# Fitting a helical minibinder to a DUF2621 family protein

How can a small protein cover oily side chains without stranding the polar and charged groups beside them? Burying a hydrophobic surface is generally favorable, but a polar group that loses its water needs a new partner. This site, on a DUF2621 family protein from an Omnitrophica bacterium, presents both kinds of chemistry to a 92-residue minibinder.

Target sequence: MDVKWDQKTKEHFDQIITNLPQFHRSIAEQLVKESAESLARERNSQSVQENDLVIAFFNEVPPAFKDMMKRLFNQQGIDYTKYVKE

Starting binder: SMTKEEYEKAKEEAKQVMRMYLKAKNRLEKKIKKNKKDKEKIKEYKEFLKEIEGEYELYKGKGELVKKDPEVASLIKEFKKKVKKLKKLLNQ

This is the structural model for those sequences.
């Protein structure tokens, strides 16, 4: 069964994907979406929330882009440090 | 030209990117096998593979500087092999 997305979290996801380098965009989008939905299901949640999104990005996007991910989260007003260590 | 430090960083980035591409293709392969009879999903998977190939072609230019590295070359070879496999599965 498909997990729904919290509306604000979905908007953040879409904006972050749009700001990724074009050559990573489709793959990162698919991997992060799948990971975030899996994390929500493991929590027995019916919706993907901010914590799922942040954890999924740091799990799926290559470490070489970690500083870029931190910048993009800050631009969205997301305090990623609540969910992951720096 | 590149410093030694810049070359090693570019090499590690290329390996990480290629591993991400391979992971995505492995997940796609599983989806194709699971949904072989679902024409709507198969159409979706064909479009996604086209997007991945297009994104790889953009990245390929950046990877030229480190393609002599044996591990990077091996990952690129494996990536190309999986694209052929996926296209074969999608056309069955």
């Amino acid at each position: 069964m498909d997990v729904k997305w919290d509306q604000k979290t979905k908007e953040h996801f879409d904006q972050i994907i749009t700001n990724l380098p074009q050559f990573h965009r489709s793959i990162a989008e698919q991997l992060v979406k799948e990971s975030a939905e899996s994390l929500a299901r493991e929590r027995n949640s019916q919706s993907v929330q901010e914590n799922d999104l942040v954890i999924a990005f740091f799990n799926e996007v290559p470490p070489a882009f970690k500083d870029m991910m931190k910048r993009l989260f800050n631009q969205q007003g997301i305090d990623y440090t609540k969910y992951v260590k720096e | 030209s590149m410093t030694k430090e810049e070359y090693e960083k570019a090499k590690e980035e290329a390996k990480q990117v290629m591993r991400m591409y391979l992971k995505a293709k492995n997940r796609l392969e599983k989806k194709i096998k699971k949904n072989k009879k679902d024409k709507e999903k198969i159409k979706e998977y064909k479009e996604f593979l086209k997007e991945i190939e297009g994104e790889y072609e953009l990245y390929k230019g950046k990877g030229e500087l480190v393609k002599k590295d044996p591990e990077v070359a091996s990952l690129i070879k494996e990536f190309k092999k999986k694209v052929k496999k996926l296209k074969k599965l999608l056309n069955q």

Every structure and binding outcome here is a computed estimate, and none has been measured. Each trial makes one or more swaps in the running best, which is initially the starting binder. Target residues are identified as such, and all others belong to the binder.

## The middle of helix 1 and positions beyond it

Is M to H at position 20, with K to R at position 31, an improvement or a regression in binding?

It is a predicted regression. On helix 1, M20 lies against target H24, I27, L31 and P62, while K31 forms a salt bridge with target E34. The variant cannot be placed reliably, so its contacts are unknown. Polar histidine may suit that largely oily patch poorly, but either swap could be responsible.

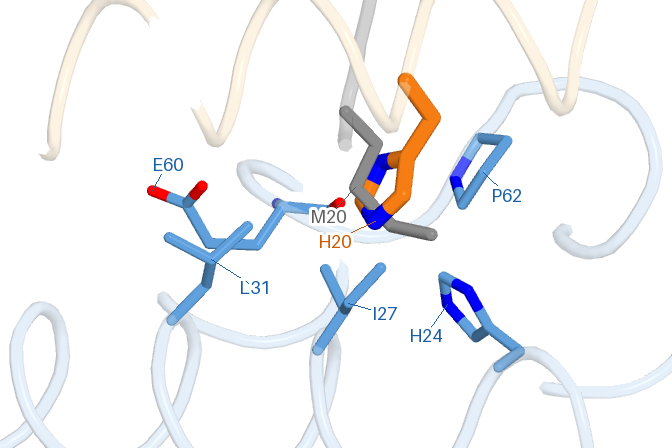
M to H at position 20 is shown near target H24, I27, L31 and P62, with the old side chain gray, the new one orange and target residues blue. Only one of the repeated predictions is pictured each time, with dashes for its possible hydrogen bonds; the text goes by what most predictions agree on, which may be fewer bonds.

Do R to I at position 27 and Y to E at position 59 push affinity up or down?

Down, according to the prediction. R27 touches target L31 and pairs with target E34 and E60, while Y59 rests on target F23. No dependable pose emerges, but isoleucine cannot form salt bridges and glutamate is a poor partner for an aromatic ring, so both may contribute.

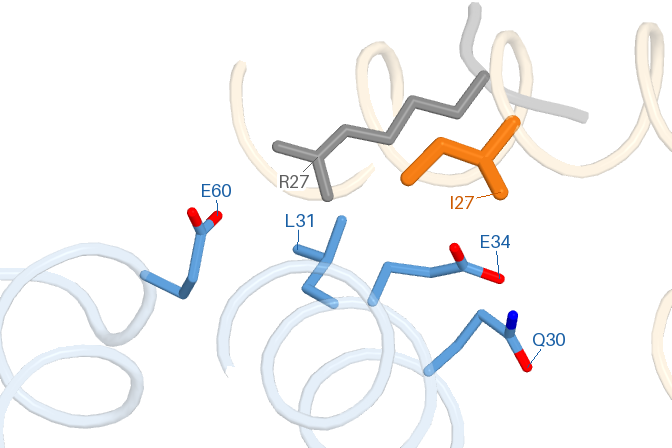
R to I at position 27 is shown with target Q30, L31, E34 and E60.

If only swaps that improve binding are kept, does A to S at position 73 qualify?

It does not; predicted binding is about flat. Position 73 is on helix 3, where neither alanine nor serine makes lasting contact with the target. The starting binder remains the running best.

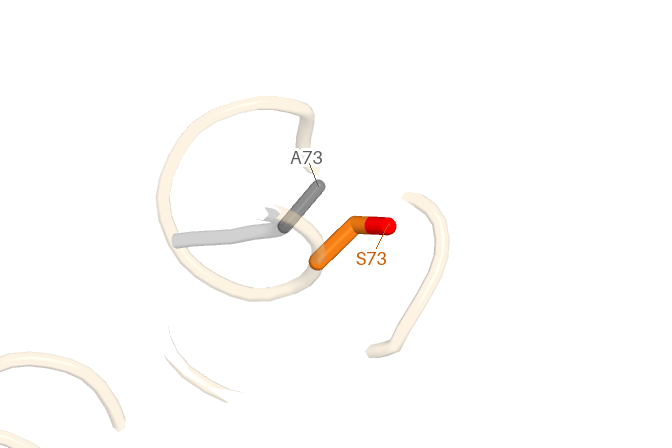
A to S at position 73 is shown, with no target residue close enough to draw.

Would V to I at position 17, with K to H at position 31, compromise the binder's hold?

Yes, the hold is expected to weaken. V17 fits against target H24 and F65, and K31 pairs with target E34. The variant's placement is uncertain. Isoleucine's extra carbon might crowd the fit, and mostly neutral histidine would be a poor substitute in a salt bridge.

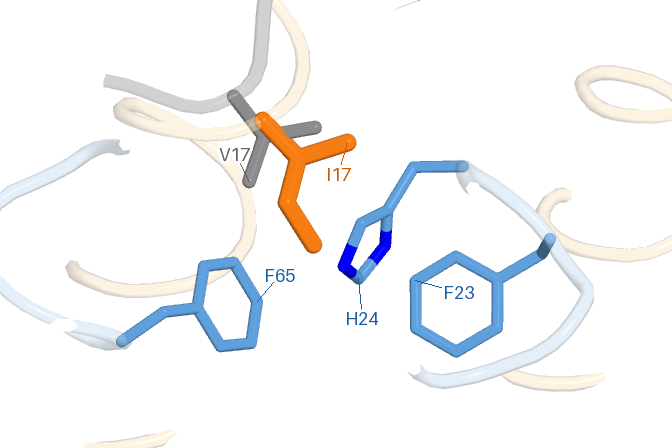
V to I at position 17 is shown with target F23, H24 and F65.

## Helix 2 and the hydrophobic center

What is the binding verdict on F to Y at position 48 together with E to K at position 51?

Favorable: predicted binding is stronger, and both swaps enter the running best. On helix 2, F48 touches target S26 and Q30, whereas Y48 touches only the latter. E51's hydrogen bond to target S26 gives way to packing by K51, and M20 gains contact with target A28. Tyrosine may suit this polar edge, though the contacts do not clearly explain the gain.

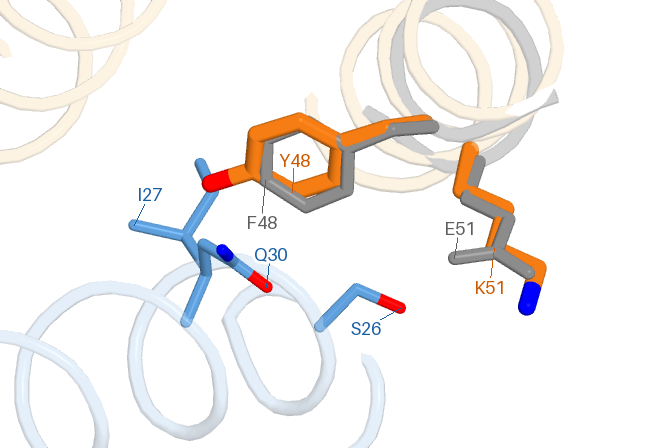
F to Y at position 48 and E to K at position 51 are shown with target S26, I27 and Q30.

How do M to F at position 20 and K to A at position 51 alter the interaction?

The modelled interaction is greatly diminished. In the running best, M20 nestles among target I27, A28, L31 and P62, and K51 touches target S26. The variant has no trustworthy pose. A rigid ring may fit badly where methionine can bend, and alanine lacks lysine's reach.

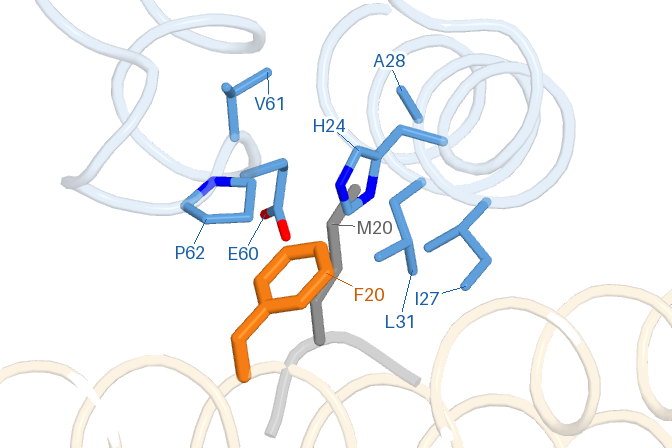
M to F at position 20 is shown with target I27, A28, L31 and P62.

## Around the target's loops

Is K to A at position 11, with A to V at position 14, an improvement or a regression?

It is a predicted improvement, and both swaps are carried forward. Neither helix 1 position steadily touches the target, before or after. Elsewhere, packing fades between K51 and target S26, E55 and target H24, and K62 and target F23. These losses do not explain the gain, which might arise within the binder's own fold.

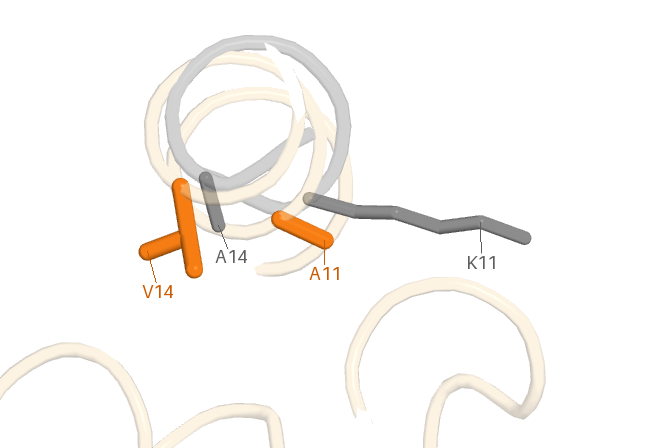
K to A at position 11 and A to V at position 14 are shown, with no target residue close enough to draw.

Does Q to Y at position 16 push affinity up or down?

Sharply down, in the prediction. Q16 lies against target P63 and hydrogen-bonds to the backbone of target A64. With tyrosine, no reliable complex emerges. Its bulky ring probably cannot reproduce the way glutamine's slender amide meets this loop.

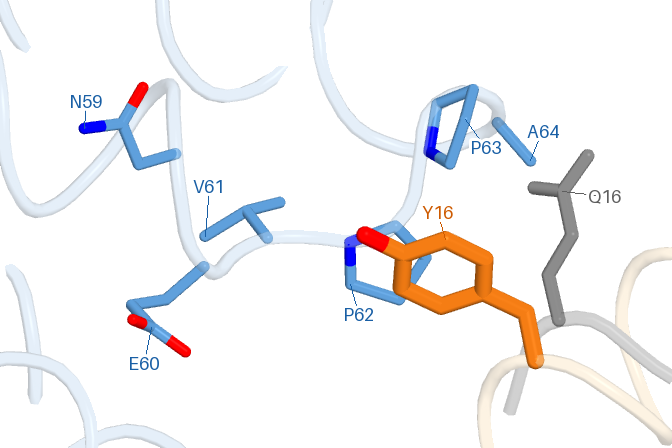
Q to Y at position 16 is shown with target P62, P63 and A64.

Does E to A at position 13, with Y to M at position 59, qualify as a gain in binding?

It does not; computed binding goes down. E13 lies across target A64 and F65, but alanine only grazes the former. M59 keeps tyrosine's contact with target F23, and E55 and K62 gain contacts along that loop. Lost coverage at position 13 may matter, though its effect is not isolated.

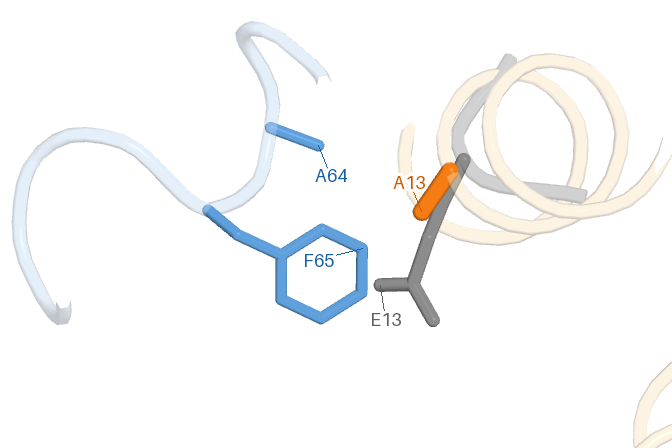
E to A at position 13 is shown with target A64 and F65.

Would V to A at position 14, with E to Y at position 55, compromise the hold?

Yes, it is predicted to loosen severely. Y55 keeps glutamate's packing against target F23 and S26 and a hydrogen bond to that serine, but loses the bond to its backbone. Packing by E13, V17 and M20 also shifts. Position 14 still makes no steady contact, yet reverting it undoes part of an earlier favorable pair, so blame may be shared.

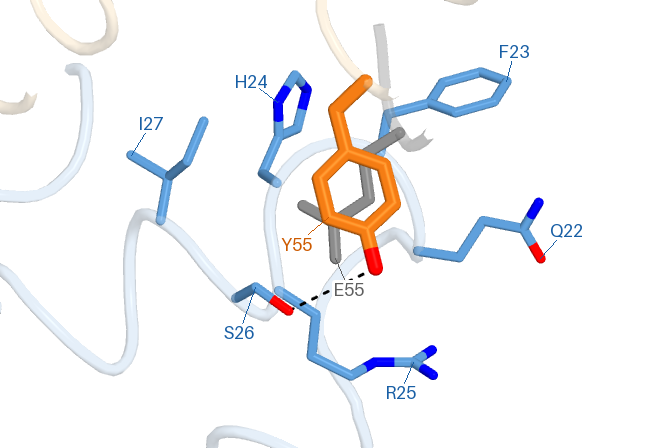
E to Y at position 55 is shown with target F23, H24, R25 and S26.

## The center and its flanks

What is the verdict on M to Y at position 20 together with A to M at position 24?

Unfavorable: predicted binding is much weaker. Y20 retains methionine's contacts and adds target H24, M24 touches target I27 and L31 as alanine does, and Y48 gains a hydrogen bond to the backbone of target S26. Added contacts need not mean a better fit, and two larger side chains may crowd the center.

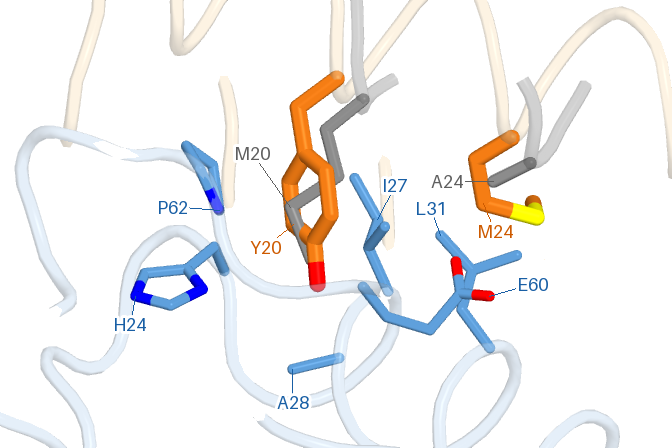
M to Y at position 20 and A to M at position 24 are shown with target H24, I27, A28, L31 and P62.

How do E to M at position 13 and Y to F at position 48 alter the interaction?

The computed interaction is diminished. M13 still meets target A64 and F65, F48 still meets target S26 and Q30, and Q16 gains target P62. The contacts offer little explanation, although both swaps remove polar groups that may suit the edges of the interface.

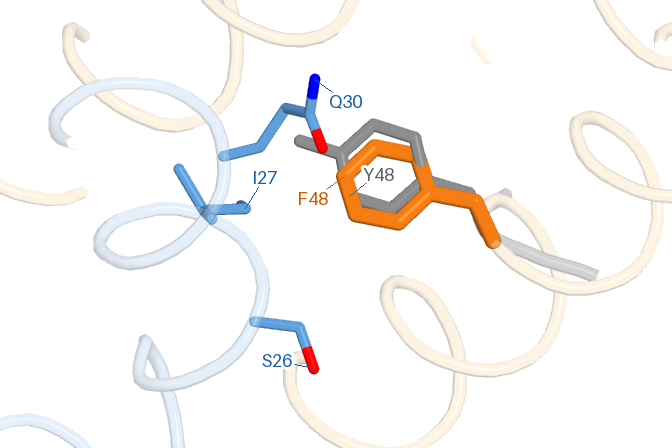
Y to F at position 48 is shown with target S26, I27 and Q30.

Is E to K at position 13, with K to F at position 51, an improvement or a regression?

It is a large predicted regression. Beforehand, E13 rests on target A64 and F65, while K51 only brushes target S26. The variant's pose is unresolved. Either reversing the charge at position 13 or putting an oily ring at a polar edge could be costly.

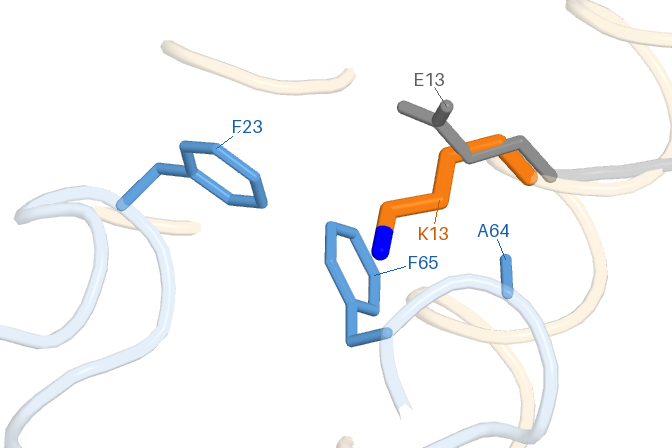
E to K at position 13 is shown with target F23, A64 and F65, with the variant laid onto the earlier design's pose.

## Charged positions along the helices

Do R to D at position 27 and E to D at position 55 push affinity up or down?

Down, as modelled. R27's salt bridges to target E34 and E60 disappear, and D27 puts a negative charge near target E34, probably causing repulsion. The shorter D55 keeps its hydrogen bonds to target S26 but no longer packs against it. V17, M20 and Y48 also lose some packing.

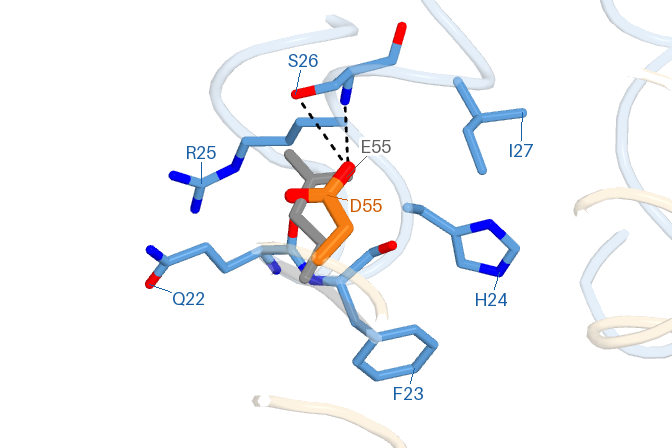
E to D at position 55 is shown with target F23, H24, R25 and S26.

If stronger binding is the requirement, does K to P at position 23 qualify?

It does not; expected binding falls steeply. K23 forms a salt bridge with target E60, and the variant finds no convincing pose. Proline removes the charge and lacks the backbone hydrogen that a helix needs, so it may distort helix 1 in the middle of the interface.

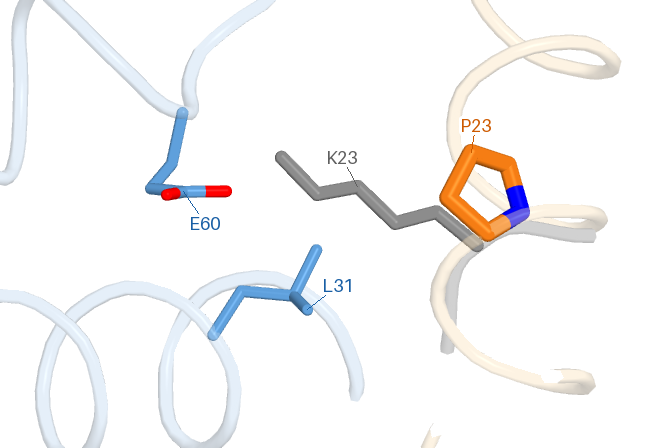
K to P at position 23 is shown with target L31 and E60.

Would E to I at position 13 compromise the hold?

Probably not; the predicted hold stays about the same. Isoleucine keeps the contact with target A64 and loses the one with target F65, suggesting that neither this second contact nor the negative charge is essential. The running best keeps E13.

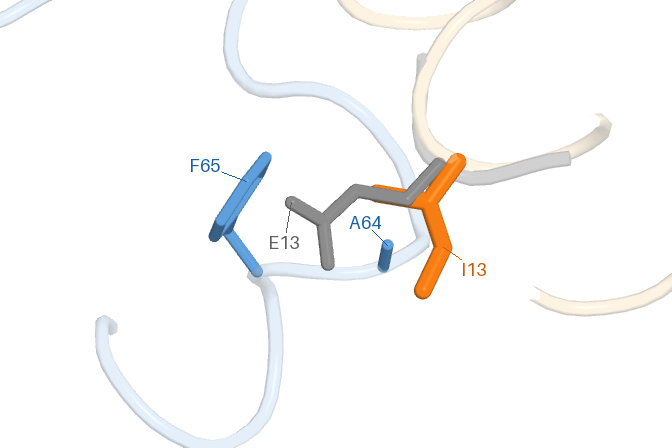
E to I at position 13 is shown with target A64 and F65.

What is the binding verdict on K to E at position 25?

Favorable: predicted binding is much stronger, and this becomes the running best. Neither residue at this helix 1 position steadily touches the target. Elsewhere, E55 gains packing with target H24 and a hydrogen bond to the backbone of target R25, and K51 regains target S26. Meanwhile, A24 loses target I27 and Y48 loses target S26. The benefit seems indirect, perhaps through charge balance or the way the helices sit together.

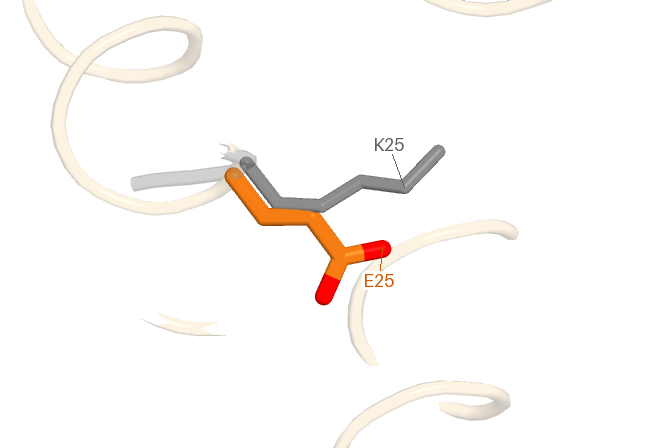
K to E at position 25 is shown, with no target residue close enough to draw.

How does E to F at position 13 alter the interaction?

The predicted interaction is diminished. Like glutamate, phenylalanine touches target A64 and F65. K23 gains a hydrogen bond to the backbone of target E60 and A24 regains target I27, but R27 loses its salt bridge with target E34. The ring may nudge helix 1 into a less favorable position.

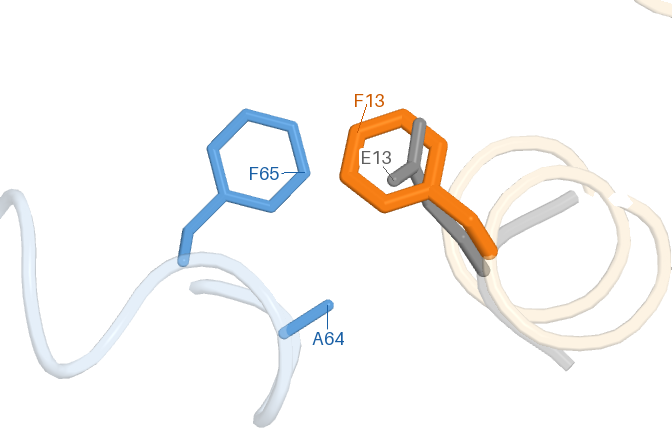
E to F at position 13 is shown with target A64 and F65.

## The whole interface

The overall best design carries K to A at position 11, A to V at position 14, K to E at position 25, F to Y at position 48 and E to K at position 51. It is predicted to bind far better than the starting binder, and its interface is modelled with confidence.

Its sequence: SMTKEEYEKAAEEVKQVMRMYLKAENRLEKKIKKNKKDKEKIKEYKEYLKKIEGEYELYKGKGELVKKDPEVASLIKEFKKKVKKLKKLLNQ

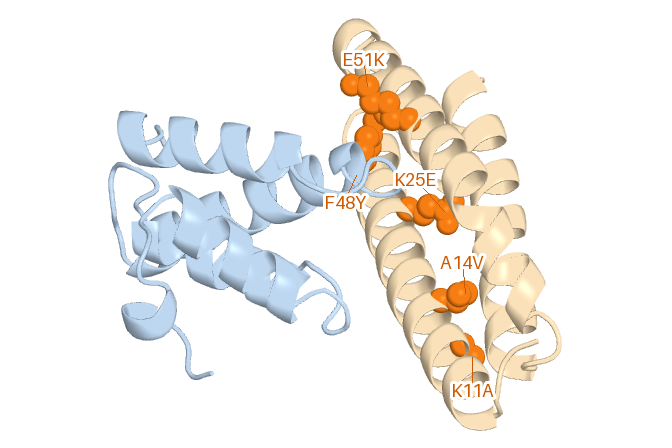
The whole complex is shown with the target pale blue, the binder pale orange and the side chains that differ from the start as orange spheres.

What does this target want from a binder? At the center, the predictions favor flexible, hydrophobic M20 against target H24, I27, L31 and P62, flanked by compact V17 and A24. Positive K23, R27 and K31 complement the acidic target residues E34 and E60. Q16 and Y21 supply hydrogen bonds to the backbone of target A64 and F23, respectively.

On helix 2, the predictions favor E55, whose carboxylate reaches the backbone of target R25, S26 and I27. Around it, I52 covers target I27, L58 and Y59 cover target F23, and the pair Y48 and K51 meets the polar edge. Positions outside the contact surface matter too: E25 is favored, as are A11 and V14 together.

The predictions argue against tyrosine at position 16, proline at 23 and phenylalanine at 13, although isoleucine is tolerated there. Less certainly, because these swaps come paired with others, they also discourage rings at position 20, loss of positive charge at 27 or 31, and a shorter or aromatic side chain at 55.